Mutating an antibody Fv against an alpha-L-rhamnosidase C-terminal domain-containing protein

The target was an alpha-L-rhamnosidase C-terminal domain-containing protein from Acidobacteriota, or possibly one domain of it: MLRLVAGIRPAAPQFSEIVIEPHLGHLQNVTATMPHPKGRIDVSYTAQSGGGTSAKIAVPEGVPARLIWKGRTYSLRSGAQTLQLP

The starting heavy (HC) and light (LC) variable domains, each numbered sequentially, were: VH: QVHLVQSGAEVKEPGSSVTVSCKASGGSFDDYELSWVRQAPGQGLEWMGGIDLVFDNPTSAQRFQGRVTFTADESTTTVYMDLSSLRSDDTAVYYCAREDLPTIIADGYTPPPLEYSWGQGTLVTVSS VL: EIVMTQSPATLSLSSGERATLSCRASRSVAKDLAWYQQKPGQAPRLLIYDGSKRATGFSARFAGSGSGTEFTLTISSLQSEDSAIYYCQQRYSFRRKTFGQGTKVEIK

A model of the two together, with the target as the first chain:
């Protein structure tokens, strides 16, 4: 259940790439952590009063990662970052 | 605006440990990284590592792994640096520094300006 | 580890001259490079971030440029308050945010 809502999954064999595709529905706040061989993956989503979503995401160094949100793909940086999503 | 206030100067014996605190006031305690940087007398800046306050996730520079620990206490809004097995070349001023997280903007919104704040520094002297 | 090399070590110039400070990375750091100014007895101050964006409180006399492995800080029309040590820092590898060794700028 938490994996489907937070949407953290492998995008290549041996978890060598990360895809994050959340399905938050009506949830206002979602936080999840997933182990990875190169370091843990962390996500936090907060619904904004204006209708968008604030995301905070941490990904390990050296692992390509992307976020899929409402049909758009965002390339993620290594480490912690924030995203302002529609 | 976040203000960073560090604990006072320390004099230590070789082989001992030191804890330097960095108290944050103003603003939120959970929306940035807090880094530690040291500077030996007459020398340049050396990044030691830090802690991601969003996820409470520490990172240390390789040369300090096994000797340094970073922790955060949300209830007192304080970050701690613990450095063990001290030696004379650990004599330095130790700074904590706030670093805002990078922000990805999808729809062309201008992000808020990055805020970088530094503590006043803490001199740690290890007797030779 | 990404090694940051600054040149020159010391730059002695007259008031009003243009200073050019160089920072080279051993591997590409994209635009994830910061410049700091440090005056004696003070903590460093962020001057430039993301390679070229000027921090609040610094005049347009300060300009950062470059990407990848080669970066430049330019100070047009040096003034006495610009006498300081300037450090570059790569922030591309978040587990190893290394600094250059610094360039001292002196006003004669």
């Amino acid at each position: 259940m938490l994996r489907l809502v937070a949407g953290i999954r492998p995008a290549a064999p041996q978890f060598s790439e990360i895809v994050i595709e959340p399905h938050l529905g009506h949830l206002q706040n979602v936080t999840a952590t997933m182990p990875h061989p190169k370091g843990r993956i962390d996500v936090s989503y907060t619904a904004q009063s204006g209708g968008g979503t604030s995301a905070k995401i941490a990904v390990p160094e050296g692992v390509p990662a992307r976020l899929i949100w409402k049909g758009r793909t965002y390339s993620l940086r290594s480490g912690a970052q924030t995203l302002q999503l529609p | 605006q976040v203000h960073l206030v560090q604990s006072g100067a320390e004099v230590k014996e070789p082989g001992s440990s030191v804890t330097v605190s960095c108290k944050a006031s103003g603003g939120s305690f959970d929306d940035y990284e807090l880094s530690w940087v040291r500077q030996a007398p007459g020398q340049g800046l050396e990044w030691m590592g830090g802690i991601d306050l969003v996820f409470d996730n520490p990172t240390s520079a390789q040369r300090f792994q096994g000797r340094v620990t970073f922790t955060a206490d949300e209830s007192t809004t304080t970050v701690y640096m613990d450095l063990s097995s001290l030696r004379s070349d650990d004599t330095a001023v130790y700074y904590c520094a706030r670093e805002d997280l990078p922000t990805i903007i999808a729809d062309g919104y201008t992000p808020p300006p990055l805020e970088y704040s530094w503590g006043q520094g803490t001199l740690v002297t290890v007797s030779s | 580890e990404i090694v940051m090399t600054q040149s020159p070590a010391t730059l002695s110039l007259s008031s009003g001259e243009r200073a050019t400070l160089s920072c080279r990375a051993s591997r590409s750091v994209a635009k994830d490079l910061a410049w700091y100014q440090q005056k004696p007895g003070q903590a460093p101050r962020l001057l430039i971030y993301d390679g070229s964006k000027r921090a609040t409180g610094f005049s347009a006399r300060f300009a950062g440029s470059g990407s990848g492995t080669e970066f430049t800080l330019t100070i047009s029309s040096l003034q006495s308050e610009d006498s300081a040590i300037y450090y570059c820092q790569q922030r591309y590898s978040f587990r190893r945010k290394t600094f250059g060794q610094g360039t001292k700028v002196e006003i004669k």

Every structure and effect described here came from computer prediction rather than measurement.

The first mutant carried HC N57R in CDR-H2, where the asparagine rested against target R40. Computed binding went up, and this became the best design so far. The arginine formed a salt bridge with target D42, hydrogen-bonded to the backbone of target R40, and lay against both that residue and target A58. These gains apparently outweighed bringing two positive charges together and losing the contact between LC F94 and target E61.

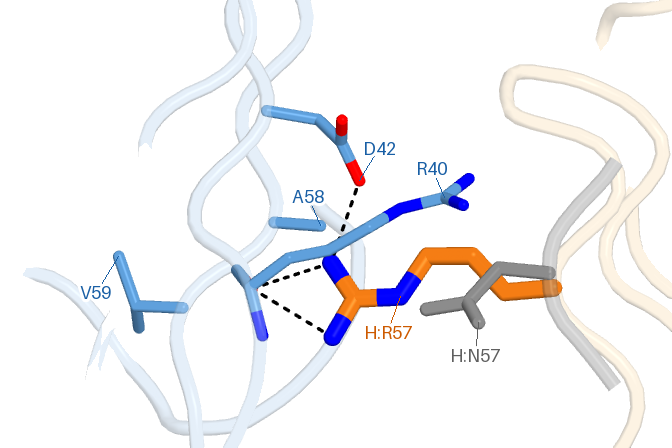
HC N57R is shown near target R40, D42 and A58, with the old side chain gray, the new one orange and target residues blue. In every panel, a dashed line is a polar contact in that particular model; the discussion ignores those that don't recur across predictions.

The next mutant combined HC F55L, D56I, R57Q and I105W. HC F55 lay across two target strands, touching D42, V43, S44, K56, I57 and A58, and HC R57 paired with target D42. HC D56 and I105 only grazed target R40 and Y74, respectively. The set was predicted to impair binding severely and was dropped. The antibody could not be placed reliably on the target. Losing both a broad aromatic contact and a salt bridge was a plausible cause, although no single mutation could be blamed.

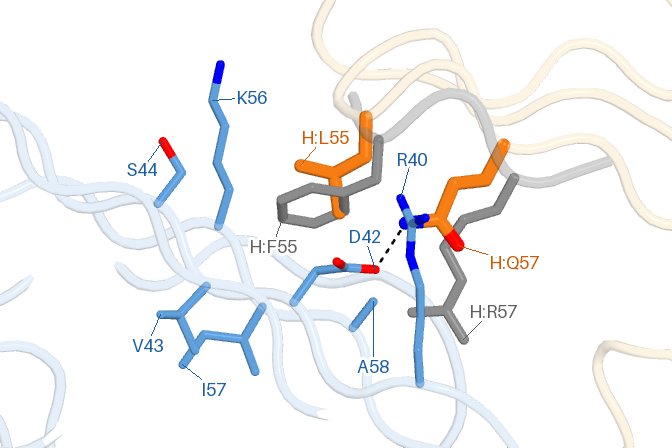
HC F55L and R57Q are shown with target R40, D42 to S44 and K56 to A58.

HC D31T replaced a CDR-H1 aspartate that formed a salt bridge with target K56. The modelled interaction got weaker, so the aspartate stayed. Threonine scarcely reached the lysine, and although LC F94 regained contact with target E61, this did not compensate. The negative charge was probably what made the position useful.

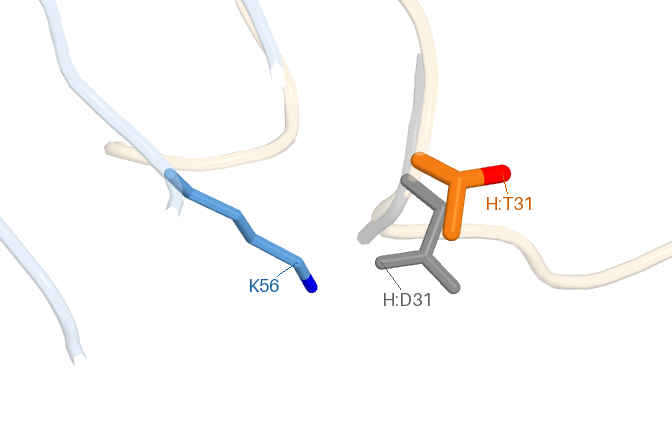
HC D31T is shown beside target K56.

HC F55Q changed only the phenylalanine spanning the target strands around V43 and I57. Computed binding fell sharply, and the mutation was rejected. No dependable bound arrangement emerged. A flexible, polar amide was presumably a poor substitute for a flat, nonpolar ring lying on the face of a sheet.

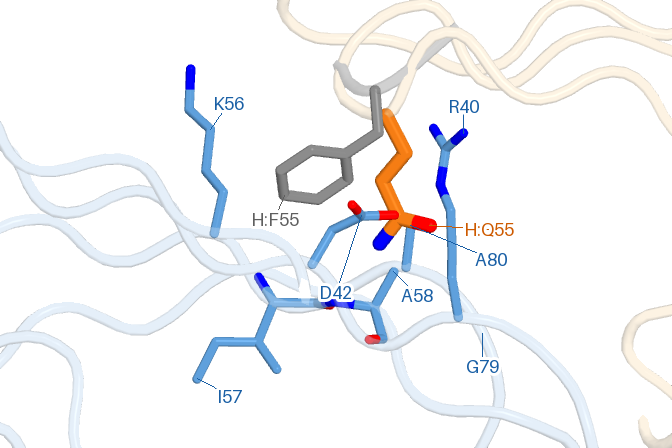
HC F55Q, laid onto the earlier design's pose, is shown near target D42, K56, I57 and A58.

Another mutant joined HC L101D, P102E and I105E in CDR-H3 with LC S93G. HC L101 touched target A80 and T82, while HC P102 touched target Q81 and paired backbone to backbone with target T82. HC I105 brushed target Y74, and LC S93 hydrogen-bonded to target E61. Together the mutations were expected to hurt greatly, and none was kept. The complex was too uncertain for its contacts to be read. Adding acidic groups and removing a rigid proline may have disrupted the pairing of CDR-H3 with the target strand.

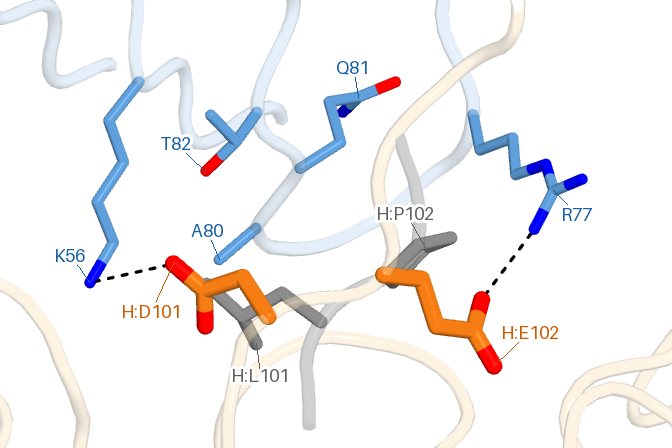
HC L101D and P102E are shown with target R77, A80, Q81 and T82.

HC R57K kept a positive charge where the arginine engaged target R40, D42 and A58. Computed binding went down, and arginine was retained. Lysine preserved the salt bridge and the hydrogen bond to the target backbone but did not touch target A58; elsewhere, LC F94 again met target E61. Charge alone thus seemed insufficient, and the longer reach and flat guanidinium group of arginine probably fitted better.

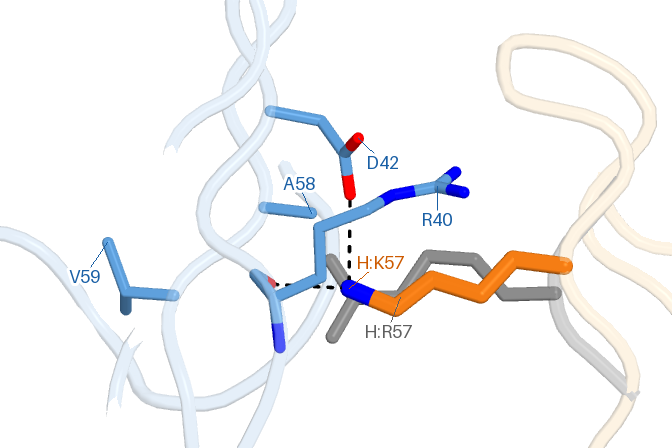
HC R57K is shown near target R40, D42 and A58.

HC R57Y put an aromatic ring in place of the same partner of target D42. This was predicted to impair binding and was set aside. Tyrosine leaned on target R40 but made neither the salt bridge nor the hydrogen bond. Those losses likely mattered more than relief from the neighbouring positive charge or a new contact between HC I104 and target L76.

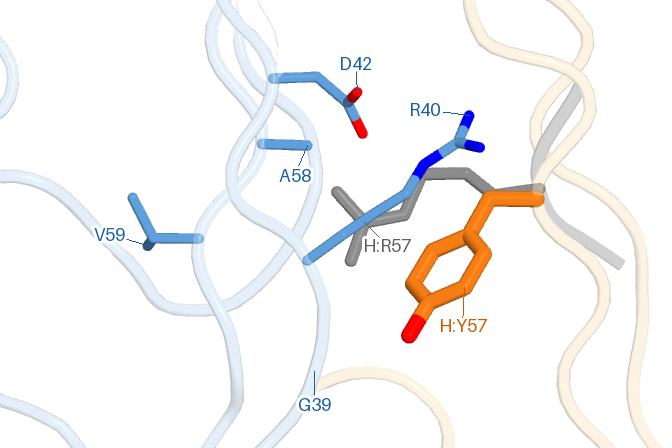
HC R57Y is shown near target G39, R40, D42 and A58.

HC D52V and LC R91S were made together. The aspartate sat against target A80, and the arginine lay just within reach of target R77. The modelled interaction got stronger, and both mutations entered the best design so far. HC V52 still touched target A80, whereas LC S91 had no lasting contact with the target. Valine may have suited the alanine's methyl group better than a carboxylate did, and serine may have eased repulsion from target R77, but the two effects were not separated.

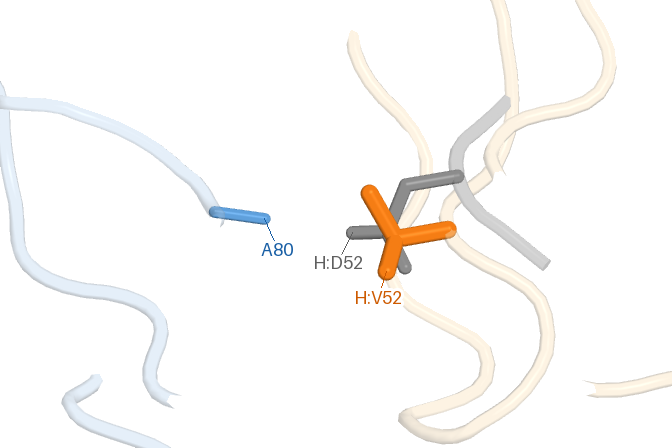
HC D52V is shown beside target A80.

The following mutant combined HC A106R with LC S93Y, F94W and R95T in CDR-L3. HC A106 touched target Y74. LC S93 hydrogen-bonded to target E61, LC F94 lay against target E61, S78 and G79, and LC R95 only skimmed target E61. The combination was predicted to improve binding, and all four mutations were carried forward.

LC W94 kept the phenylalanine's contacts and added hydrogen bonds to the backbone of target V59 and, through its own backbone, to target E61. That glutamate also hydrogen-bonded with LC T95 and lay against LC Y93, while HC R106 reached target R72 as well as Y74. Elsewhere, LC D50 gained a salt bridge with target R77 and LC Y92 engaged target G62 and S78, although HC R57 lost touch with target A58. A closer fit to the target loops seemed the likely reason, with the indole supplying a hydrogen bond donor that phenylalanine lacks, but the credit belonged to the set.

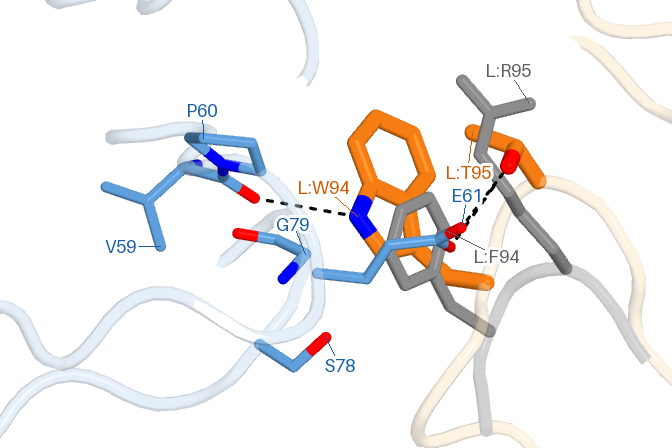
LC F94W and R95T are shown with target V59, P60, E61, S78 and G79.

HC F55Y added a hydroxyl to the ring covering target D42 to S44 and K56 to A58. The modelled interaction became far weaker, and phenylalanine stayed. The mutant had no trustworthy position on the target, so the cause could only be inferred. The site may have lacked either room or a hydrogen bond partner for the hydroxyl, so that being aromatic was not enough.

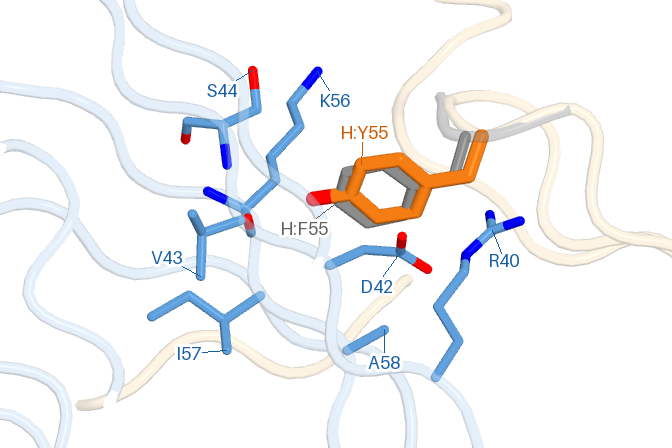
HC F55Y is shown with target D42 to S44 and K56 to A58.

HC L53P altered a CDR-H2 residue that made no consistent contact with the target. It was expected to hurt and was not adopted. Proline made no such contact either, but HC V52 lost target A80 and HC F55 lost target S44, even as HC L101, P102 and T103 gained contacts with target T82. The restricted backbone of proline probably reshaped the loop and shifted its neighbours.

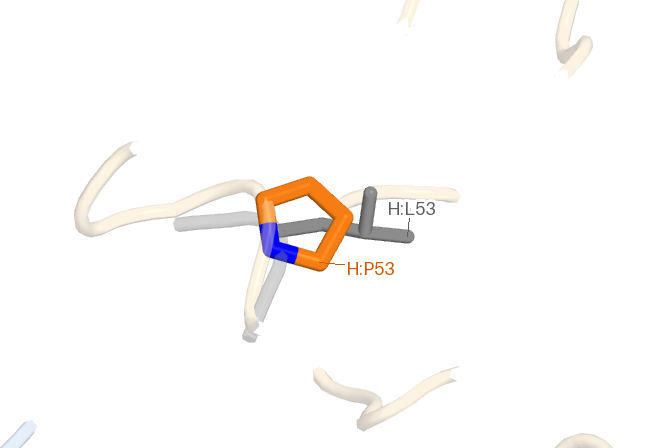
HC L53P is shown with no target residue close enough to be drawn.

HC R106V shortened the CDR-H3 side chain lying against target R72 and Y74. Computed binding was essentially unchanged, and the best design so far kept arginine. Valine touched target Y74, L83, L85 and P86, while HC I104 lost its contact with target Y74. One set of contacts appeared to substitute for another, suggesting that this position did not need a charge.

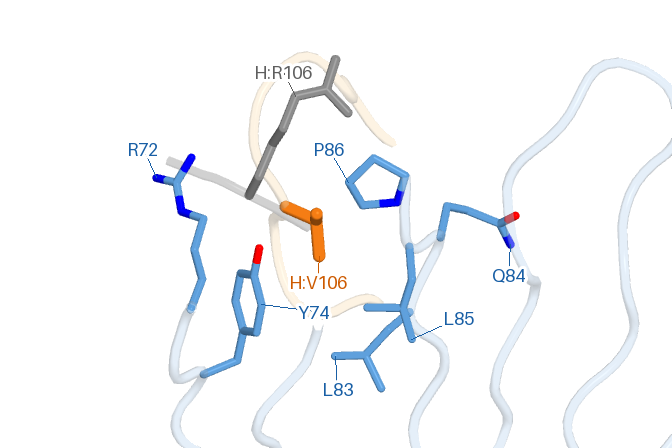
HC R106V is shown among target R72, Y74, L83, L85 and P86.

HC F55N was then paired with HC L101V. The phenylalanine covered the target strands around V43 and I57, and the leucine touched target A80 and Q81. Computed binding dropped steeply, and the pair was discarded. No reliable complex was available to inspect. The small, polar asparagine was the likelier cause, given the earlier results at HC position 55, though the shorter valine could have contributed.

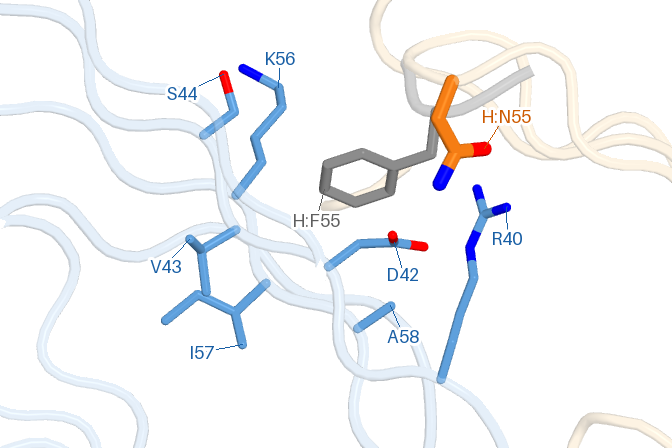
HC F55N, laid onto the earlier design's pose, is shown with target D42 to S44 and K56 to A58.

A further mutant carried HC D31S and V52Q with LC Y93G and R96F. HC D31 and LC R96 formed salt bridges with target K56 and E61, respectively; HC V52 touched target A80, and LC Y93 touched target E61. These mutations were predicted to impair binding greatly and were not kept. HC S31 no longer held the target, and LC F96 merely rested on target E61. HC Q52 still met target A80, and the backbone of LC G93 hydrogen-bonded to target S78. Losing both salt bridges was a reasonable explanation, but contacts also shifted at HC R57 and along CDR-H3.

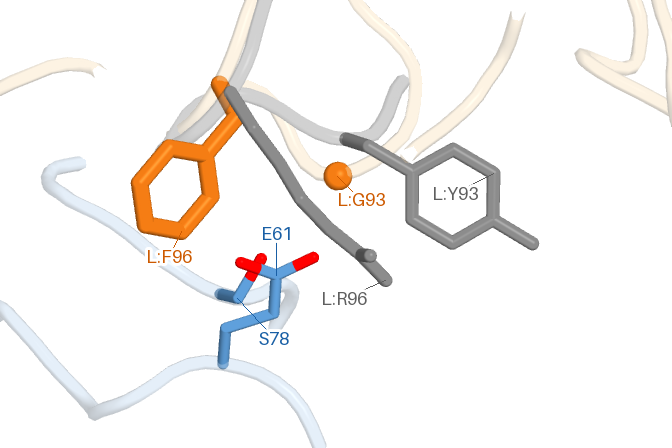
LC Y93G and R96F are shown near target E61 and S78, with the old binder laid onto the new pose.

HC R57E reversed the charge of the residue that paired with target D42 and lay beside target R40. The mutation was expected to hurt badly and was rejected. The prediction did not settle on a credible binding mode. Glutamate might have attracted target R40, but repulsion from target D42 and the loss of the arginine's interactions probably dominated.

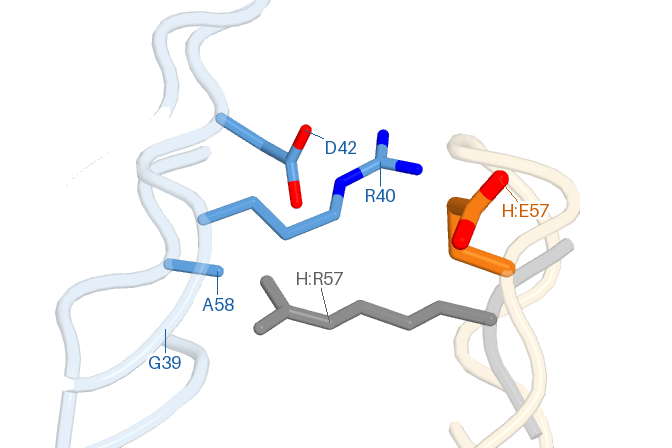
HC R57E is shown near target G39, R40, D42 and A58.

HC V54G, F55L and D107G were combined with LC Y93G. HC V54 touched target K56 beside the strand surface covered by HC F55, HC D107 had no stable target contact, and LC Y93 lay against target E61. The modelled interaction got much weaker, leaving the best design so far unchanged. HC L55 reached only target D42 and K56, and HC G54 hardly met that lysine. LC G93 paired with the backbone of target G79 and CDR-H3 gained contacts with target T82, but LC D50 lost its salt bridge and LC Y92 lost interactions with target G62 and S78. Reduced coverage of the strands and more flexible, glycine-containing loops may both have played a part.

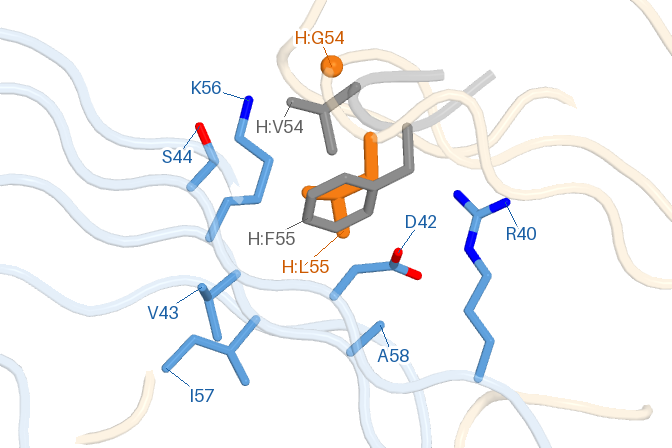
HC V54G and F55L are shown with target D42 to S44 and K56 to A58.

The best design overall carried HC D52V, N57R and A106R with LC R91S, S93Y, F94W and R95T. Its predicted binding was far better than that of the starting design, although confidence in the modelled interface was only moderate.

Its sequence was: VH: QVHLVQSGAEVKEPGSSVTVSCKASGGSFDDYELSWVRQAPGQGLEWMGGIVLVFDRPTSAQRFQGRVTFTADESTTTVYMDLSSLRSDDTAVYYCAREDLPTIIRDGYTPPPLEYSWGQGTLVTVSS VL: EIVMTQSPATLSLSSGERATLSCRASRSVAKDLAWYQQKPGQAPRLLIYDGSKRATGFSARFAGSGSGTEFTLTISSLQSEDSAIYYCQQSYYWTRKTFGQGTKVEIK

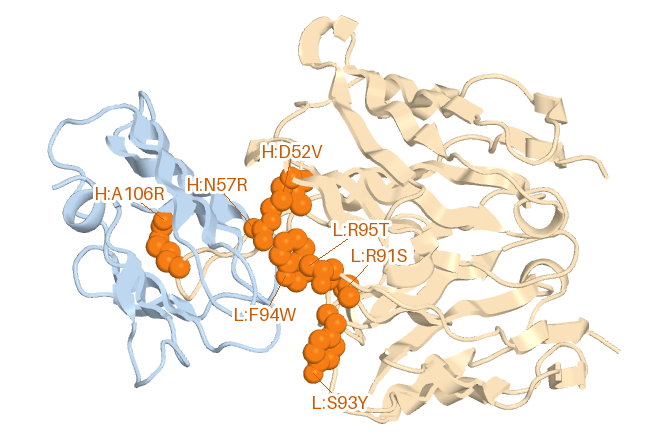
The whole final complex is shown with the target pale blue, the binder pale orange and the side chains that differ from the start as orange spheres.

Against this target, the predictions favored phenylalanine at HC position 55, lying across target D42 to S44 and K56 to A58. Around it they favored complementary charges, with arginine at HC position 57 for target D42 and aspartate at HC position 31 for target K56, and the best design had compact nonpolar valines at HC positions 52 and 54. In CDR-H3, nonpolar HC L101, P102 and I104 followed the target strand from A80 to L83, held by backbone hydrogen bonds to target T82, while HC position 106 accepted either arginine or valine. On the light chain, where the evidence came from grouped mutations and modelled contacts, the favored arrangement set aromatic LC Y92, Y93 and W94 against the target loops around E61 and S78. It also offered LC T95 and R96 as polar and positive partners for target E61, and met target R77 with acidic LC D32 and D50, leaving LC position 91 small and neutral.

The predictions argued against every replacement tried for HC F55 or R57, even tyrosine for the former and lysine for the latter. They also disfavored removing the charge of HC D31, placing proline at HC position 53, and combinations that added acidic residues to CDR-H3 or traded contacting side chains for glycine.